Designing a minibinder against a YqgF/RNase H-like protein from Bacteriovoracales

A phenylalanine sits on a loop of the target, just past a helix that ends in a run of acidic residues. It marks the site approached here by a 90-residue minibinder, on a YqgF/RNase H-like domain-containing protein from Bacteriovoracales. All structures and binding effects below come from computation and still await testing in the laboratory.

Target sequence: MLDFINYPNFQKFKNKNMLAIDFGAKVIGLAAFCPGREPFPIGRGRIVNTGMDKFLEELALIVEDDFIEVIIFGVPYLVDGGETEKTREMRNKFNRVKEKFPDIEVIEQDETLTTSAAKERMLNSAQYNFQVDLKKIDEVAAIIILEDFIRKT

Starting binder: QISVELLARKLKAKVQKMFGKGDERAQRRLALANQVLDYAVKSARPGEPAEKAIDRAVAYFSARAGEEFLRFLEGLRKQFLIVELEELER

Predicted complex (target, then binder):
């Protein structure tokens, strides 16, 4: 928990409500964190993915209710930083979020292997009864995206 | 040292900036936020932590507001405490 405090992004975003997005094909996972006010990121629910317009409507409600000032959007890159068609597709969605919320800082975060990390975390955690819970995996992936962003050096 | 009135004034400015140009849903949230903050200022007691004043105001409106506003009211409470933390760090 307190080991986050020494990272530059913790200090840069201290006291700002942050939301991380794991944009899945069927389900979109969300996580929230306010550095300095909360000890660690936590799951903030799921949105069923029925298209960008519906997603942006539901996201707007969360932004308003949670006073979100920073959005971290997961974008998958190759390990060497290269792009694929999936990378470009996800960046297009990222741009749609930026357009919707011009007053919010919207930042992409490399989410390579985040799903595998989410499964591993759940298998090793009493919180998830040491098993993969498919109803929670998308939120855990979003938590990892947000943690990786905060820990970035 | 930091008065509820000062904190409410700063948070009112923030909510005006966030919601003031928004649609009817955003305008309802702006109006509710102002009511909560006015209540917190009016009901504040000498020597009381600012957290107690905002908690009392949020509890009052949470009991009376529609279910659609409950997450917003909790977010507003948290935002008030963030504003207080920022003032303490100045």
């Amino acid at each position: 928990m307190l080991d986050f405090i020494n990272y530059p992004n913790f200090q840069k975003f201290k006291n700002k409500n942050m939301l991380a997005i794991d944009f899945g094909a069927k389900v979109i996972g969300l996580a929230a964190f306010c550095p300095g006010r909360e000890p660690f990121p936590i799951g903030r629910g799921r949105i069923v993915n029925t298209g960008m317009d519906k997603f942006l409507e539901e996201l707007a409600l969360i932004v308003e209710d949670d006073f979100i000032e920073v959005i971290i959007f997961g974008v998958p890159y190759l390990v060497d930083g290269g792009e694929t068609e999936k990378t470009r597709e996800m960046r297009n969605k990222f741009n749609r979020v930026k357009e919707k919320f011009p007053d919010i800082e919207v930042i992409e975060q490399d989410e390579t292997l985040t799903t595998s990390a989410a499964k591993e975390r759940m298998l090793n955690s009493a919180q998830y009864n040491f098993q993969v819970d498919l109803k929670k995996i998308d939120e855990v992936a979003a938590i990892i995206i947000l943690e990786d962003f905060i820990r970035k050096t | 040292q930091i008065s509820v009135e000062l904190l409410a004034r700063k948070l009112k400015a923030k909510v005006q900036k966030m919601f003031g140009k928004g649609d009817e849903r955003a305008q309802r949230r702006l109006a509710l936020a102002n009511q909560v903050l006015d209540y917190a200022v009016k009901s504040a007691r000498p020597g009381e932590p600012a957290e107690k004043a905002i908690d009392r105001a949020v509890a009052y409106f949470s009991a009376r507001a529609g279910e659609e506003f409950l997450r917003f009211l909790e977010g507003l409470r948290k935002q008030f405490l963030i504003v207080e933390l920022e003032e303490l760090e100045r």

In the starting model, the target's Phe67 is surrounded by Val15, Met18 and Phe19 from binder helix 1 and by Phe72, Leu76 and Gln79 from helix 4. Arg25 and Arg29 of helix 2 face the target's Glu64 and Asp65. Mutations are always in the binder, and each variant is built on, and compared with, the best design so far.

1. What does A26D do in helix 2? The variant comes out far behind in the prediction. Ala26 only grazes the target's Glu64, and with aspartate there the model cannot place the binder reliably. A likely reason is that the new carboxylate is repelled by the target's acidic helix.

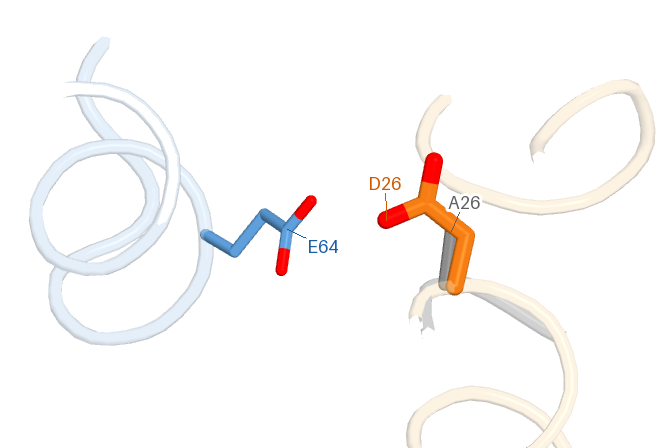
A26D beside the target's Glu64, with the old side chain in gray, the new one in orange and target residues in blue. Here and below, any dashes link polar atoms that lie close in one sampled model; the text goes by what most predictions agree on, which may be fewer bonds.

2. How does R71F + E86L fare? The prediction is essentially unchanged, and neither mutation is kept. Arg71 lies against the target's Asp65 and the similarly charged Arg44. In the variant the binder docks differently: Phe71 touches the target's Asn17, Ala32, Phe33, Cys34, Glu38, Ile42 and Asp66, and its backbone hydrogen-bonds to Asn17. Leu86 gives up the contact that Glu86 makes with the target's Asn15. With a changed pose and paired mutations, neither substitution can be judged alone.

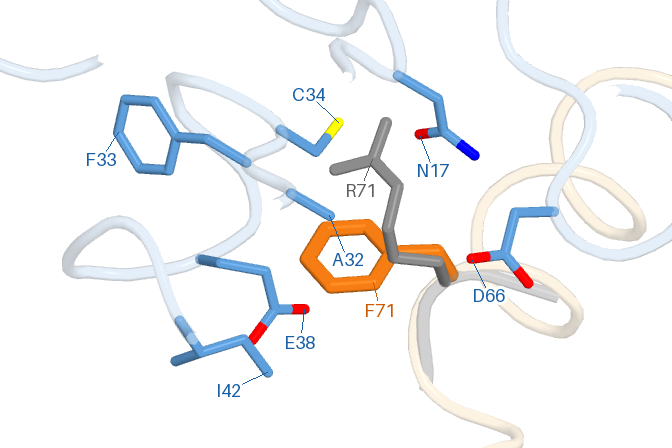
R71F, with the old binder laid onto the new pose, among the target's Asn17, Ala32, Phe33, Cys34, Glu38, Ile42 and Asp66.

3. What follows from A63S in helix 3? Predicted binding stays about level. Neither alanine nor serine makes lasting contact with the target, so the added hydroxyl presumably has nothing to contribute. Ala63 stays.

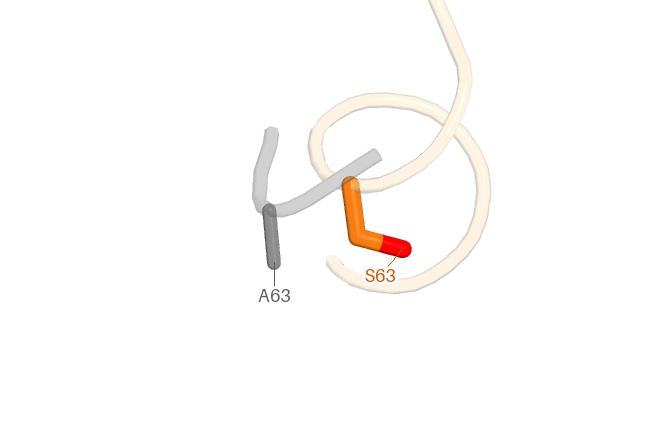
A63S, with no target residue near enough to be drawn.

4. What happens with F72K in helix 4? This is a much poorer predicted binder. Phe72 rests against the target's Asp65 and Phe67, whereas the lysine variant finds no dependable pose. Lysine could in principle pair with Asp65, but a flexible, charged chain is probably a poor substitute for a broad nonpolar ring beside Phe67.

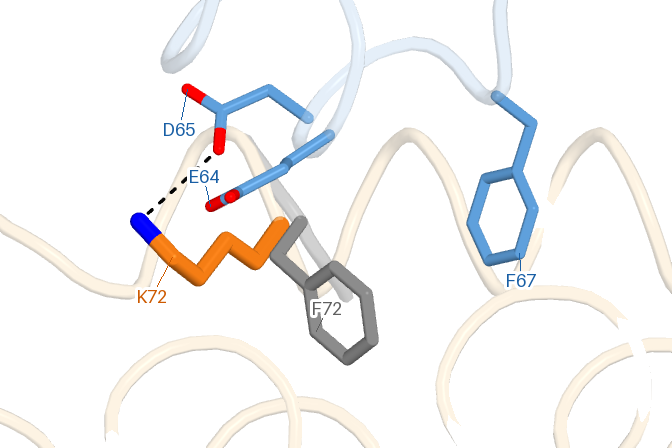
F72K near the target's Glu64, Asp65 and Phe67.

5. What is the effect of E89W, at the end of helix 4? The predicted effect is negative. Glu89 forms a salt bridge with the target's Lys14, while tryptophan settles against nothing on the target. The variant appears to surrender a charge pair and get no packing in return.

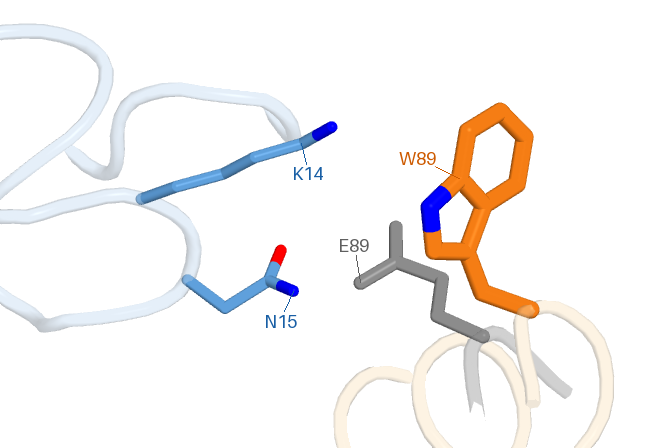
E89W near the target's Lys14 and Asn15.

6. How does Q79E compare? It comes out roughly even in the prediction and is not adopted. Like Gln79, the similarly shaped glutamate hydrogen-bonds to the target's Asn17 and leans on Phe67. Its negative charge lies near the target's Glu69, apparently at little net cost.

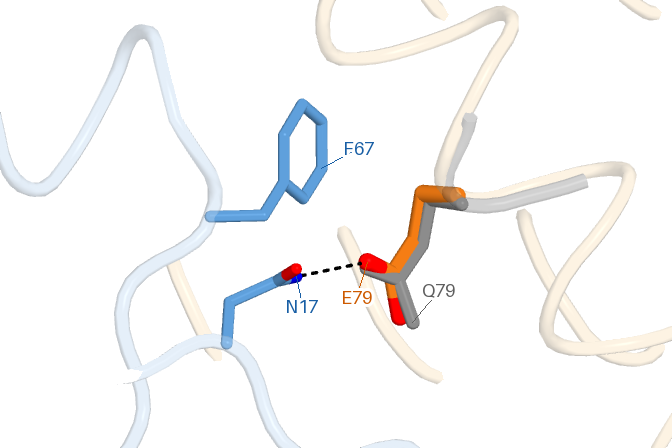
Q79E with the target's Asn17 and Phe67.

7. What does F19Y bring to helix 1? The variant is expected to be a weaker binder. Tyrosine keeps the contacts of Phe19 with the target's Glu64 and Phe67 and adds a hydrogen bond to the Glu64 backbone. Elsewhere, the binder's Arg25 gains a salt bridge to Asp65, but Arg29 loses its bridge to Glu64 and Glu86 leaves the target's Asn15. Accommodating the hydroxyl may shift the interface enough to outweigh the new bond.

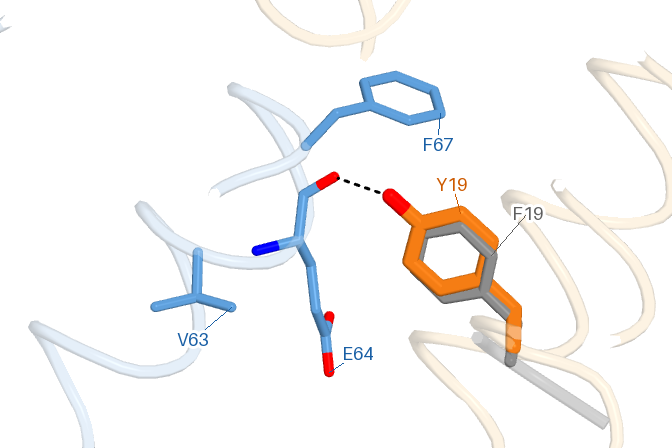
F19Y with the target's Val63, Glu64 and Phe67.

8. What about Q79H? The predicted effect is strongly negative. Where Gln79 reaches the target's Asn17 and Phe67, histidine leaves the complex without a trustworthy arrangement. Since glutamate is tolerated, a rigid ring may fit this spot less well than a flexible chain.

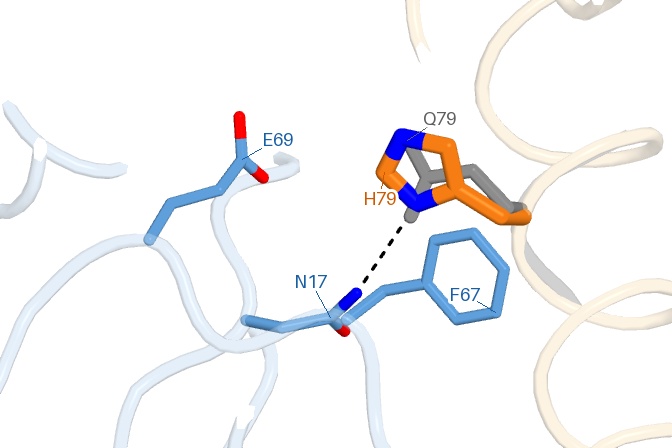
Q79H near the target's Asn17, Phe67 and Glu69.

9. What does M18R change in helix 1? It comes out ahead in the prediction and becomes the best design so far. Met18 simply lies against the target's Phe67. Arginine preserves that contact and also hydrogen-bonds to the backbone of the target's Val63 and Ile68. Its long stem and hydrogen-donating tip seem well matched to a ring flanked by backbone carbonyls. The binder's Arg25 also gains a salt bridge to Asp65. The gain comes even though the binder's Lys14 parts from Glu69, Arg71 from Asp65, and Gln79 from Asn17.

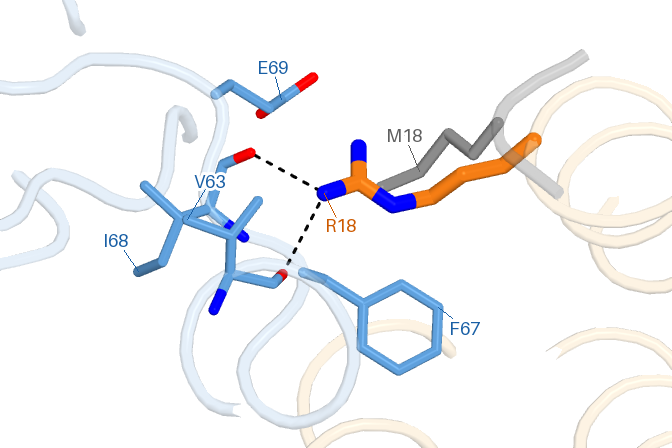
M18R with the target's Val63, Phe67, Ile68 and Glu69.

10. How does A26D behave with Arg18 in place? It is expected to be a far weaker binder. The light touch of Ala26 on the target's Glu64 again gives way to a complex that cannot be modelled with confidence. The repeat supports the idea that an acid is unwelcome this close to Glu64.

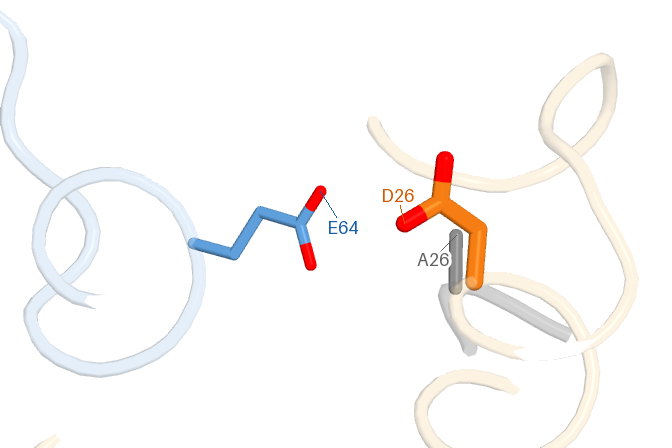
A26D in the Arg18 design, beside the target's Glu64.

11. What results from F19L + Q79M? The pair gives a better predicted binder, and both mutations are carried forward. Leu19 keeps contact with the target's Glu64 but, unlike phenylalanine, does not reach Phe67. Met79 lies against Phe67 as glutamine did, and the binder's Arg71 regains its contact with Asp65. Gln79 has already lost its hydrogen bond to Asn17, so a flexible nonpolar chain may suit the neighboring ring better. Neither mutation is tested alone, so the credit belongs to the pair.

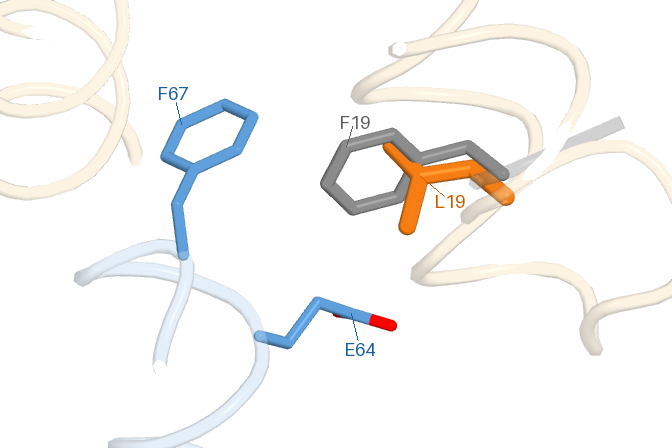
F19L with the target's Glu64 and Phe67.

12. What does F72R do? The variant falls far behind in the prediction. Phe72 sits against the target's Asp65 and Phe67, and arginine, like lysine before it, yields no convincing complex. Together they suggest that this position needs nonpolar packing, for which a positive charge near Asp65 is no replacement.

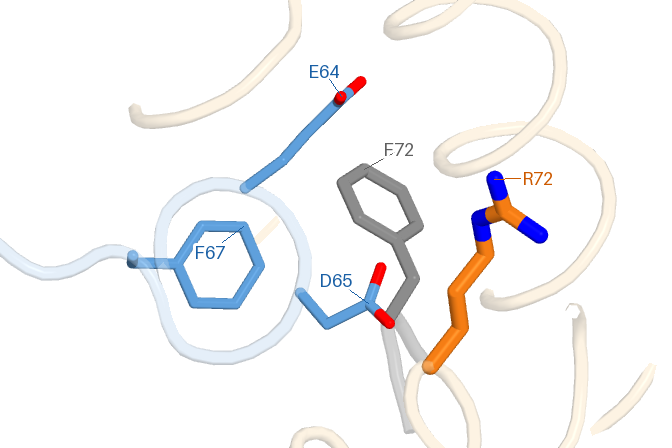
F72R near the target's Glu64, Asp65 and Phe67.

13. What comes of K52R in helix 3? The predicted effect is about neutral, and Lys52 is retained. The swap preserves the charge, and neither side chain engages the target in any sustained way.

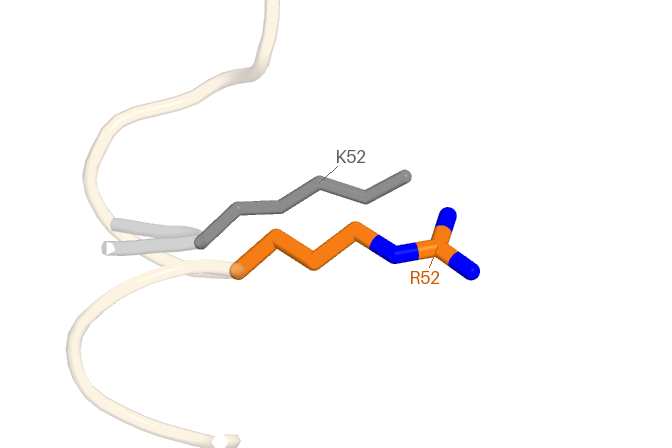
K52R, with no target residue within drawing range.

14. How does K78G play out in helix 4? It is expected to be a stronger binder and takes over as the best design so far. The salt bridge from Lys78 to the target's Glu38 disappears, and the Gly78 backbone hydrogen-bonds to the target's Arg37 instead. The binder's Glu89 gains a hydrogen bond to Asn15, while Arg29 slips off Glu64. Glycine usually destabilizes a helix, but removing a long, positive side chain may let Arg37 come closer.

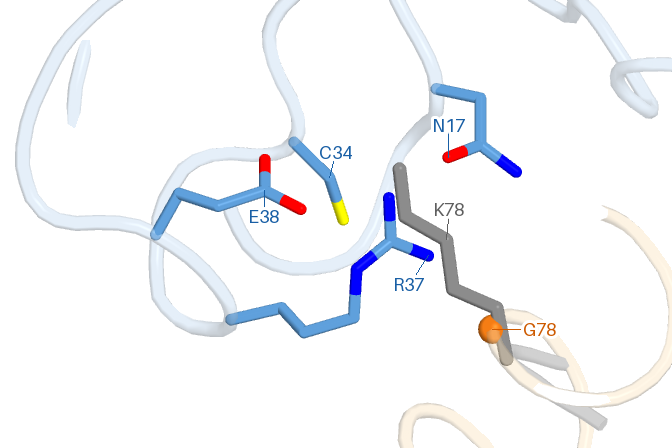
K78G with the target's Asn17, Cys34, Arg37 and Glu38.

15. What happens when G75P is made in the same helix? The result is a much poorer predicted binder. Gly75 just brushes the target's Asp65 and Phe67, and with proline the binder's placement becomes uncertain. Proline cannot donate the backbone hydrogen bond a helix needs, so it may distort the stretch carrying Phe72 and Leu76, or crowd a close approach to the target.

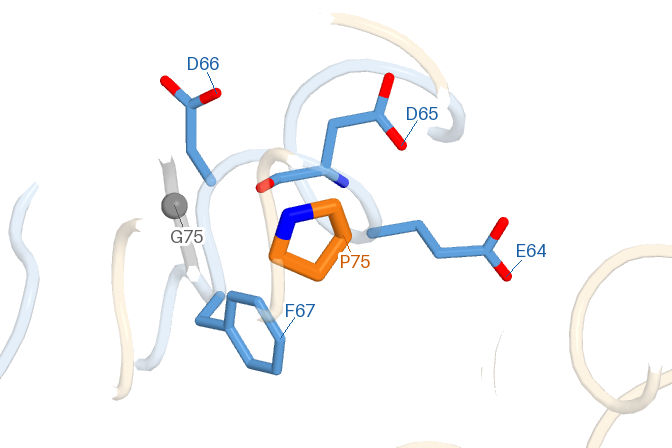
G75P, with the variant laid onto the earlier design's pose, near the target's Glu64, Asp65, Asp66 and Phe67.

16. How does L19N + E86D fare? The predicted effect is heavily negative. Asn19 hardly reaches the target's Glu64, against which Leu19 rests, while Asp86 turns a faint contact with the target's Asn15 into a hydrogen bond. The binder's Arg29 returns to Glu64 and Asp23 moves away from that like charge, but Arg18 loses its bond to the Ile68 backbone. Lost nonpolar bulk at position 19 and a loosened Arg18 are plausible causes, though the two mutations cannot be separated.

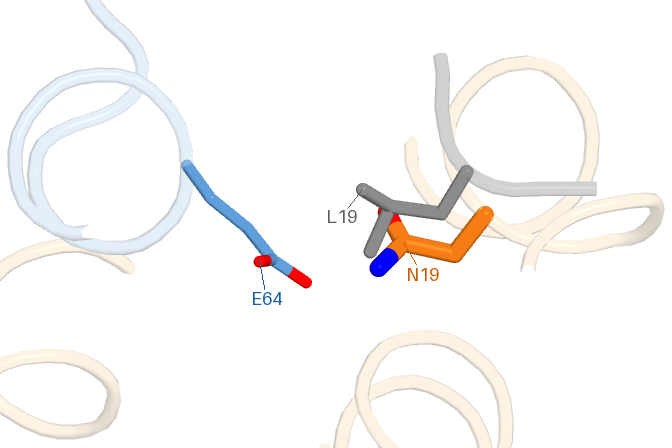
L19N beside the target's Glu64.

The best design overall is that of variant 14, carrying M18R + F19L + K78G + Q79M. It comes out far ahead of the starting binder in the prediction, and its interface is modelled with confidence.

Final binder: QISVELLARKLKAKVQKRLGKGDERAQRRLALANQVLDYAVKSARPGEPAEKAIDRAVAYFSARAGEEFLRFLEGLRGMFLIVELEELER

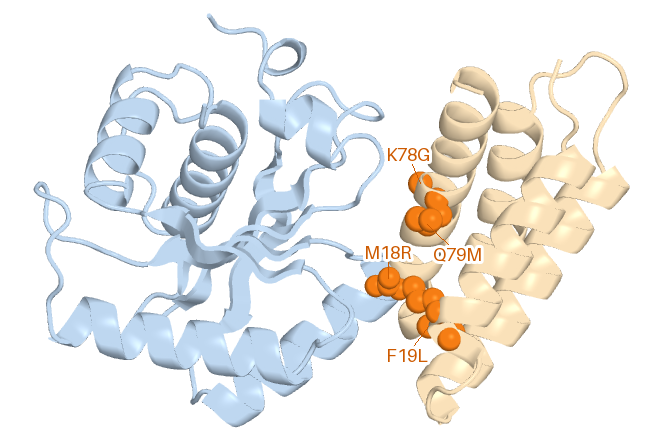
The whole final complex, with the target in pale blue, the binder in pale orange and the side chains that differ from the start as orange spheres.

What does this target want from a binder? The predictions favor a largely nonpolar cradle for its Phe67, made by the binder's Val15, Phe72, Leu76 and Met79. They also favor arginine at position 18, which lies along that ring and bonds to the backbone of the target's Val63 and Ile68. Next to it, leucine at position 19, favored together with Met79, rests on the target's Glu64.

Around this core, the preferred design meets the target's Glu64, Asp65 and Asp66 with positive side chains at Arg25, Arg29 and Arg71. Further along helix 4, glycine at position 78 offers its backbone to the target's Arg37, which also touches the binder's Leu81, Ile82 and Leu85. An acid at position 89 pairs with the target's Lys14.

The predictions argue against aspartate at binder position 26, a positive charge at 72, proline at 75, histidine at 79 and tryptophan at 89. At position 19 they disfavor tyrosine and possibly asparagine, which is tried only alongside E86D. An added hydrogen bond does not by itself ensure better predicted binding, and conservative swaps at positions 52 and 63, away from the target, make little difference.